Tuning a minibinder against a phosphohexomutase domain

Our starting design is a 63-residue minibinder that rests two helices and a strand against an alpha-D-phosphohexomutase alpha/beta/alpha domain-containing protein from Bacteroidota.

Target: MNKIKFGTDGWRAIIGDDYTVENVARVTVAVAKFLHERYENPSVVIGHDCRFAGKLFADTAAKVFALNNIKVMLAHSFVTTPMVSLAVVQRNASLGVVITASHNPPSYNGYKLKGEFGGPLLPNDVEIVENLIPDKCDLDFKSVKIEDFIFKNILK

Starting design: GRFADLFERAGATAHRDEDGFVVIDFENPEEVAEAFESLSSREERKEFVDELKDYAYERYLGQ

The predicted pose of the binder on its target:
Amino acid sequence: MNKIKFGTDGWRAIIGDDYTVENVARVTVAVAKFLHERYENPSVVIGHDCRFAGKLFADTAAKVFALNNIKVMLAHSFVTTPMVSLAVVQRNASLGVVITASHNPPSYNGYKLKGEFGGPLLPNDVEIVENLIPDKCDLDFKSVKIEDFIFKNILK
Amino acid sequence: GRFADLFERAGATAHRDEDGFVVIDFENPEEVAEAFESLSSREERKEFVDELKDYAYERYLGQ
């Protein structure tokens, strides 16, 4: 029952039900492993929109990436999916992560992946990420201070 | 280039990052982001990226 599945436009779930800090961390561990398999010096852009707890979940992802030796570029303010797609190419990042659920009800949040040339991560690569998601995240990311990892303003 | 007017309207500035790569920032990125997101193919997105990099270098050197 803890299997996380990505749909065509990312992983979406109800905040506090399946969309939790722990599950965001689990997904992020998988994304980090995926990135290390493909890039010598992987980097990620992370942004979130105005949905409830977006900052909490984006910060969680940032901390887990940093603990996995991924360079993190975290947006300072609310951004849209297109803005993250653009930031990936502006910063020559390996991948973009958008904490958003687009048109879902306000009780939802999500985890969307932007890949090569700012486009959506291809279905085969999404399946690879899904298969890497661990049953739990063993990292002590809650003790990490986000200030230590904000290195660049991606939209200014 | 195809996108030069778009980049100009967005208030582009260029600088070197800590790794020495020339990067571009936009004062008003929203129109650029929407145009980029609307590109339907990998080839169109690659063309955009190539032109962005060329524009960034030209802007940086012209400062």

The binder's second helix lies along the target helix carrying Pro82, Met83, Ser85 and Leu86. Its third helix covers target Val89 and Phe117, while its second strand runs past target Gln90 and Arg91. All structures and binding effects here are computed estimates that would need testing in the lab.

Problem: Binder Phe21, on the second strand, has no steady contact with the target. What happens to predicted binding if we go with p.Phe21Asn?

Solution: It improves. Asn21 makes no steady contact either, so the contacts don't explain the gain. This variant becomes the current lead.

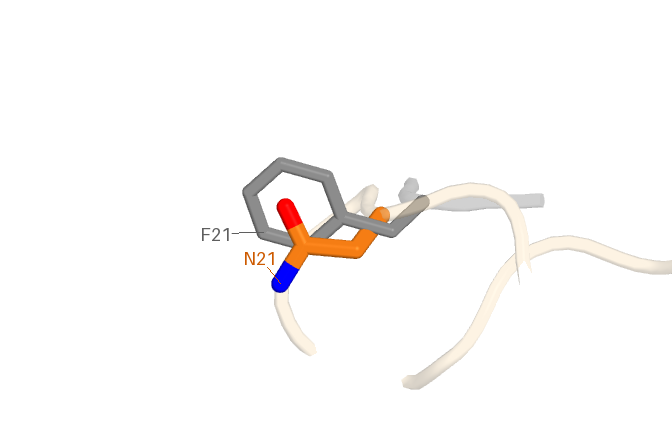
The site of p.Phe21Asn, with the old side chain gray and the new one orange; target residues, blue in these close-ups, are too distant to appear. Each close-up shows one of several predicted models, with close polar atoms joined by dashes; a bond that most other predictions lack is treated as absent in the text.

Problem: Binder Ile24 hydrogen-bonds to target Gln90 through its backbone. If the current lead acquires p.Ile24Val, which way would predicted binding move?

Solution: Downward, most likely. Val24 keeps the bond, while binder Leu52 switches from target Val89 to Gln90. Losing a methyl group may alter the binder's internal packing. Ile24 stays.

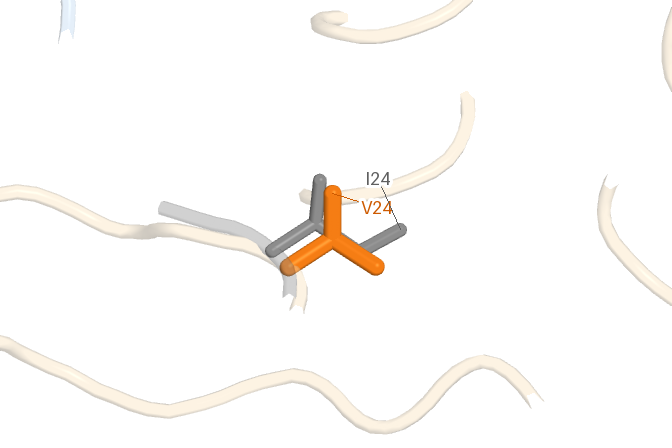
The site of p.Ile24Val, with no target residue near enough to draw.

Problem: Binder Phe36, on the second helix, sits against target Ser85, Leu86, Val89 and Gly118. Is the predicted effect of p.Phe36Leu on affinity enhancing, neutral or detrimental?

Solution: Enhancing. Leu36 touches only target Ser85 and Leu86, but a smaller side chain that is still hydrophobic may let the helices settle together more comfortably. The current lead now carries Asn21 and Leu36.

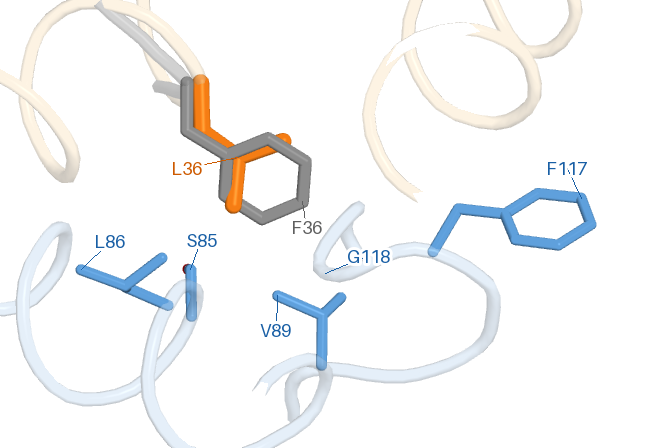
Here p.Phe36Leu faces target Ser85, Leu86, Val89, Phe117 and Gly118.

Problem: Binder Asp19, in a loop, forms a salt bridge with target Lys71. What does p.Asp19Glu do to predicted binding?

Solution: Nothing much. Glu19 makes the same bridge, so the loop apparently accommodates a longer acid. We keep Asp19.

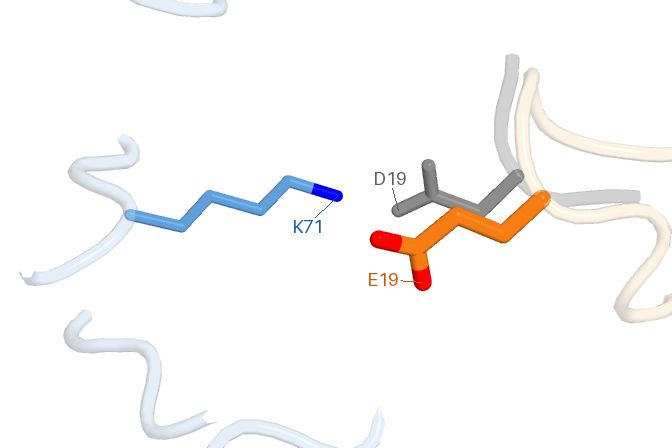
A close-up of p.Asp19Glu beside target Lys71.

Problem: Binder Phe48, on the third helix, leans on target Leu86. Suppose the current lead takes p.Phe48Gln: where would predicted binding go?

Solution: Sharply downward. The variant has no reliable modelled placement on the target, so there are no new contacts to read. A polar amide is probably a poor substitute for a hydrophobic ring beside leucine. Phe48 stays.

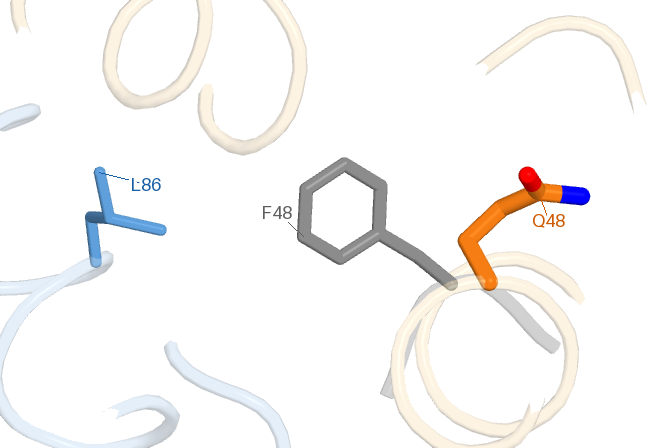
The p.Phe48Gln variant overlaid on the earlier design's pose, with target Leu86.

Problem: Binder Ala33, on the second helix, nestles against target Pro82, Met83 and Leu86. Would you class p.Ala33Ser as enhancing, neutral or detrimental for predicted affinity?

Solution: Neutral. Ser33 only grazes target Pro82 and Leu86. Other contacts reshuffle: binder Asp17 gains a salt bridge to target Lys152, for example, while binder Asp25 loses its bridge to target Arg91. Serine is probably small enough to fit, but we keep Ala33.

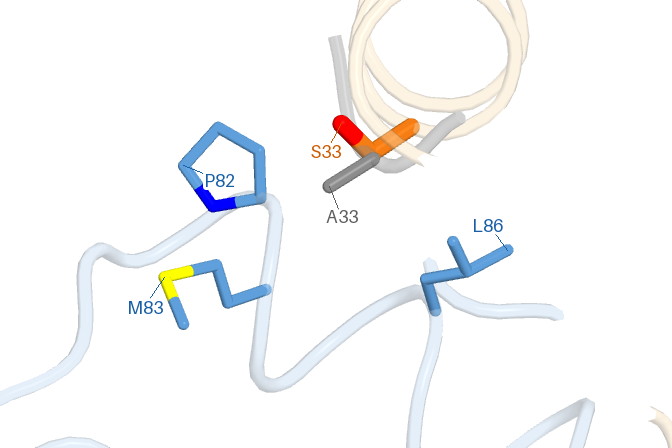
A view of p.Ala33Ser with target Pro82, Met83 and Leu86.

Problem: Binder Glu30, on the same helix, pairs with target Lys156 in the current lead. How does predicted binding respond to p.Glu30Ala?

Solution: It is roughly unchanged, although Ala30 has no steady target contact. Salt bridges exposed to water often contribute little, which may be the case here. The replacement is not adopted.

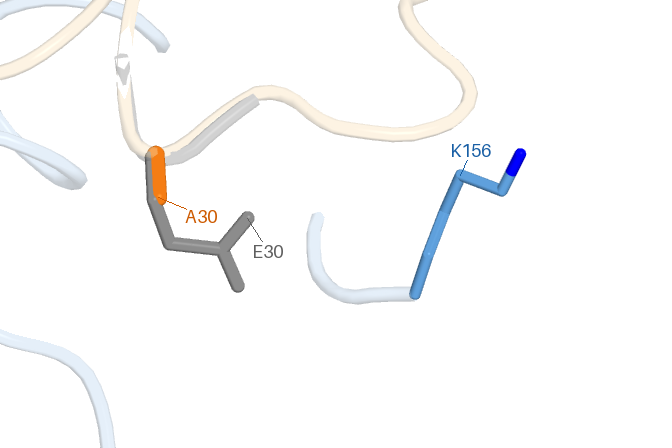
The site of p.Glu30Ala alongside target Lys156.

Problem: Back to binder Asp19 and its bridge to target Lys71. In which direction would p.Asp19Ser send predicted binding?

Solution: Probably nowhere. Ser19 loses steady contact with the target. Since both a longer acid and an uncharged residue are tolerated, this bridge looks optional. The current lead stands.

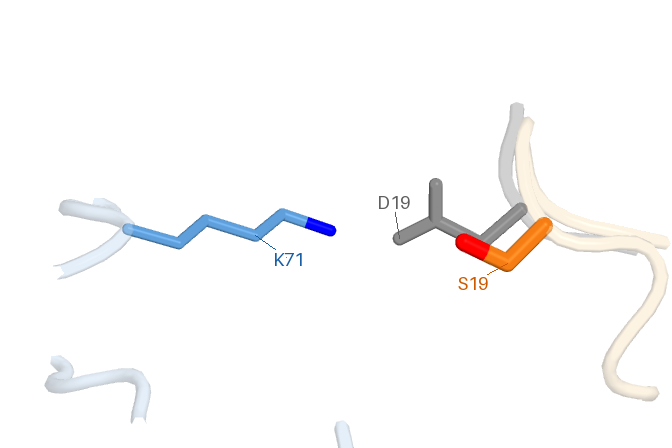
Here p.Asp19Ser is shown with target Lys71.

Problem: Binder Glu18, a loop residue that pairs with target Lys71 in the starting design, pairs with Lys152 in the current lead. Classify the predicted effect of p.Glu18Asp on affinity: enhancing, neutral or detrimental?

Solution: Neutral. The shorter Asp18 holds no steady contact, while binder Pro29 picks up target Met83. Either the bridge is worth little or the new contact offsets it. Glu18 remains.

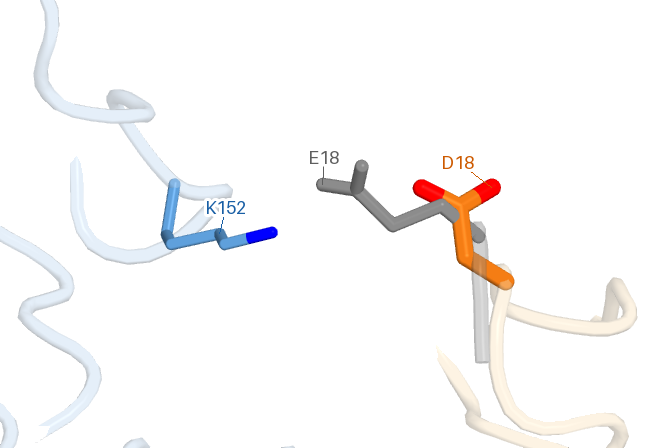
A close-up of p.Glu18Asp with target Lys152.

Problem: Binder Asp25, on the second strand, forms a salt bridge with target Arg91. What happens to predicted binding with p.Asp25Glu?

Solution: It stays about level. Glu25 keeps the bridge, perhaps because arginine is flexible enough to meet either acid. We keep Asp25.

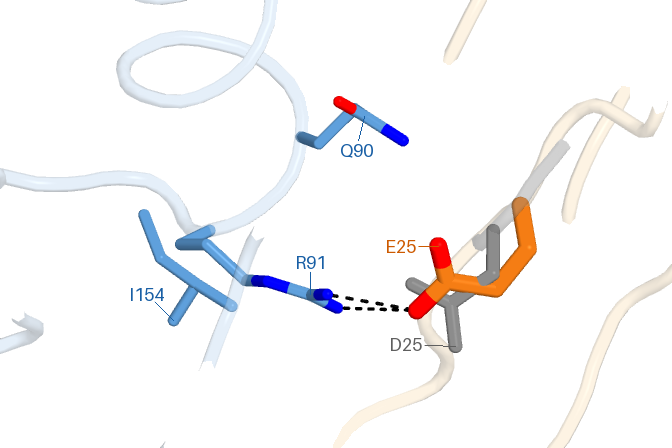
The site of p.Asp25Glu with target Gln90, Arg91 and Ile154.

Problem: Binder Glu34, on the second helix, just brushes target Pro82. If the current lead acquires p.Glu34Asp, which way would predicted binding move?

Solution: Most likely it stays flat. Asp34 brushes the same proline, and binder Pro29 gains contact with target Met83. Such a marginal position probably cares little about the acid's length. Glu34 stays.

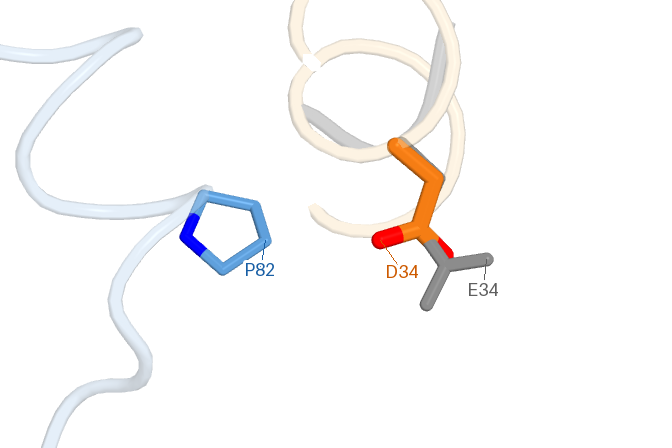
A view of p.Glu34Asp near target Pro82.

Problem: Binder Phe26, on the second strand, rests on target Leu86 and Gln90. Is p.Phe26Tyr predicted to be enhancing, neutral or detrimental for affinity?

Solution: Strongly detrimental. Tyr26 touches the same residues, and binder Pro29 gains target Leu155. However, the salt bridges to target Lys71 and Arg91 disappear, as does binder Phe48's contact with target Leu86. The added hydroxyl may be hard to house in a snug, largely nonpolar site. Phe26 stays.

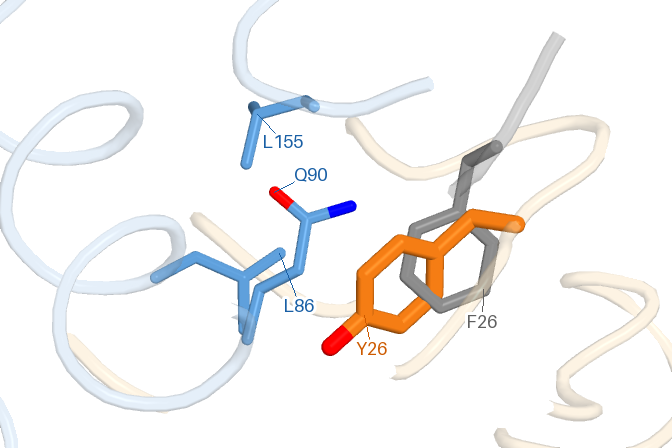
Here p.Phe26Tyr appears with target Leu86, Gln90 and Leu155.

Problem: Binder Lys53, on the third helix, hydrogen-bonds to target Asn92. What becomes of predicted binding if we go with p.Lys53Ser?

Solution: It gets much weaker. Ser53 makes no steady target contact, probably because it is too short to reach. Lost charge or serine's lower helix propensity could also contribute. We keep Lys53.

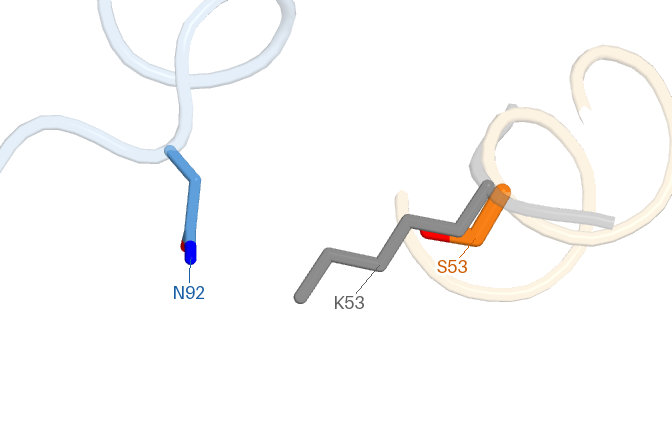
A close-up of p.Lys53Ser with target Asn92.

Problem: Consider again binder Glu18 and its bridge to target Lys152. Where would predicted binding head with p.Glu18Gly?

Solution: Probably nowhere. Gly18 has no side chain and no steady target contact, which suggests that the bridge adds little. The current lead is unchanged.

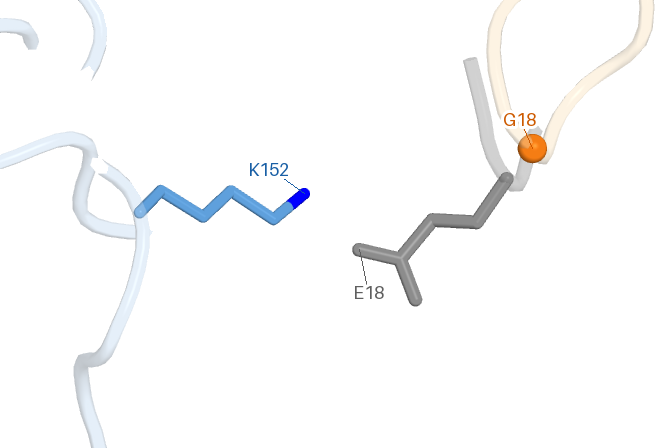
The site of p.Glu18Gly with target Lys152.

Problem: Binder Arg45, on the third helix, lies against target Phe117 and Gly119. How would you classify the predicted effect of p.Arg45Trp on affinity: enhancing, neutral or detrimental?

Solution: Detrimental. Trp45 adds contacts with target Ser85 and Gly118, but the binder shifts. Its Asp17 and Asn21 now engage target Arg91, while Asp25 lets go of that residue, Phe26 leaves target Gln90 and Ala33 leaves target Met83. The rigid rings seem to gain local contact at the expense of the wider fit. Arg45 stays.

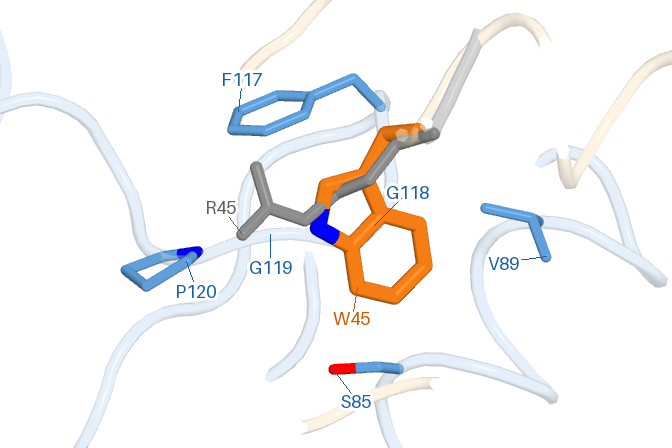
A view of p.Arg45Trp with target Ser85, Val89 and Phe117 through Pro120.

Problem: Binder Glu18 still pairs with target Lys152. What does p.Glu18Ser do to predicted binding?

Solution: Very little. Ser18 makes no steady target contact, and like aspartate and glycine it suggests that this loop position is permissive. Glu18 remains.

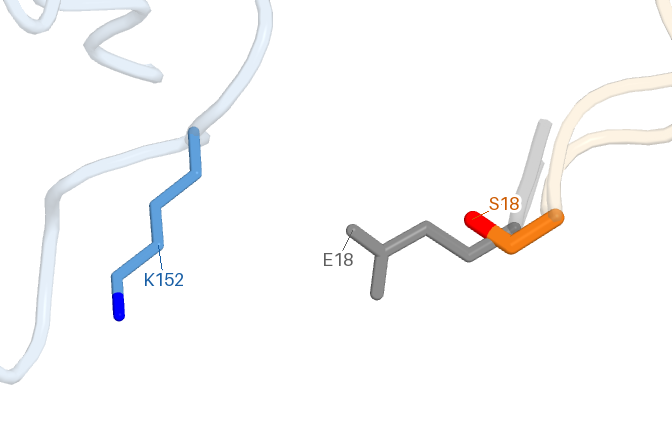
Here p.Glu18Ser is drawn with target Lys152.

Problem: Return to binder Arg45, against target Phe117 and Gly119. Should the current lead acquire p.Arg45Tyr, which way would predicted binding move?

Solution: Downward, most likely. Tyr45 touches target Phe117 through Pro120, and binder Ile24 engages target Gln90 more closely. Yet binder Asp25, Ala33 and Phe48 lose target Arg91, Met83 and Leu86, respectively. As with tryptophan, a stiff ring may suit this surface less well than a flexible arginine, which we keep.

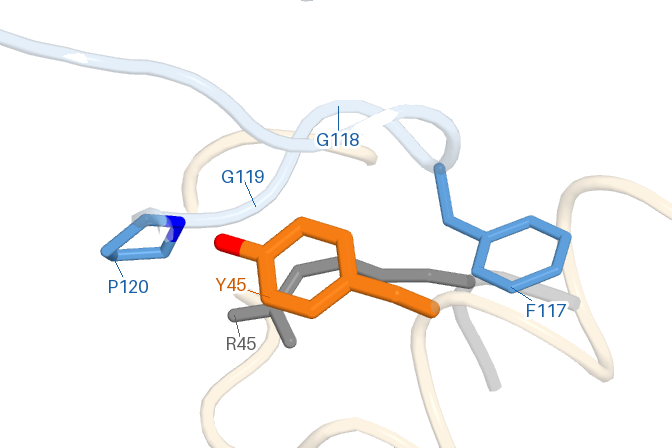
A close-up of p.Arg45Tyr with target Phe117, Gly118, Gly119 and Pro120.

Problem: Binder Phe48 sits against target Leu86. Is the predicted effect of p.Phe48His on affinity enhancing, neutral or detrimental?

Solution: Strongly detrimental. As with glutamine, no trustworthy bound arrangement emerges. Histidine keeps a ring but is smaller and more polar, so the position probably needs hydrophobic bulk, perhaps for the binder's own core too. Phe48 stays.

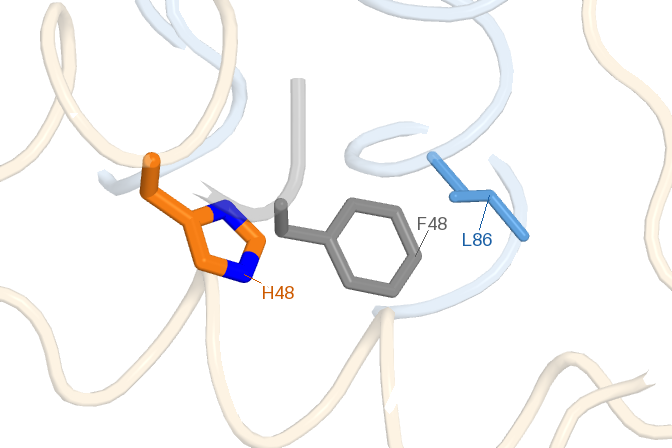
The site of p.Phe48His with target Leu86.

Problem: Binder Ala33 tucks against target Pro82, Met83 and Leu86. What happens to predicted binding if we go with p.Ala33Met?

Solution: It gets much weaker. Met33 touches the same residues, but binder Val32 loses target Leu86, Phe26 loses target Gln90 and Asp25 loses target Arg91. Binder Asp17 and Asn21 meet that arginine instead, with Asn21 also bonding to target Asn92. Since serine is tolerated, size is the likely trouble: methionine may wedge the helices apart. We keep Ala33.

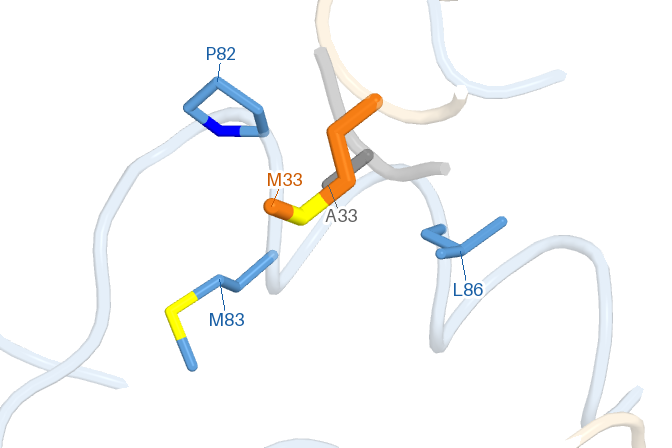
A view of p.Ala33Met with target Pro82, Met83 and Leu86.

The best design overall is p.Phe21Asn/p.Phe36Leu. It has a confidently modelled interface and is predicted to bind far better than the starting design.

Final design: GRFADLFERAGATAHRDEDGNVVIDFENPEEVAEALESLSSREERKEFVDELKDYAYERYLGQ

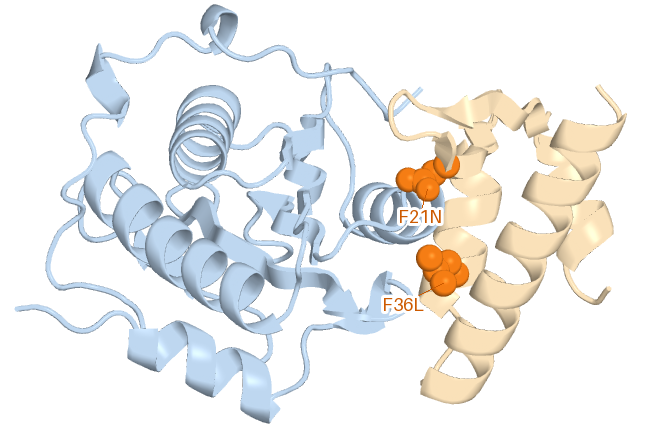
The final complex, with the target pale blue, the binder pale orange and the side chains that differ from the start as orange spheres.

So what does this target want? The predictions favor a closely fitted hydrophobic patch around target Leu86, built from binder Phe26, Val32, Ala33, Leu36 and Phe48. They favor phenylalanine at 26 and 48, a small residue at 33, and leucine over phenylalanine at 36. Binder Arg42, Arg45, Lys46 and Val49 cover target Phe117, though only Arg45 is tested here, and it fares better than either aromatic replacement.

Along the edge, the predictions favor binder Lys53 reaching target Asn92, isoleucine over valine at binder position 24, and asparagine over phenylalanine at 21. The salt bridges from binder positions 18, 19 and 30 appear dispensable one at a time, and either acid serves at 25 or 34. The changes to avoid, going by these models, are added polarity at 26 or 48, bulk at 33, large rings at 45 and a short side chain at 53. Touching more of the target does not by itself improve predicted binding.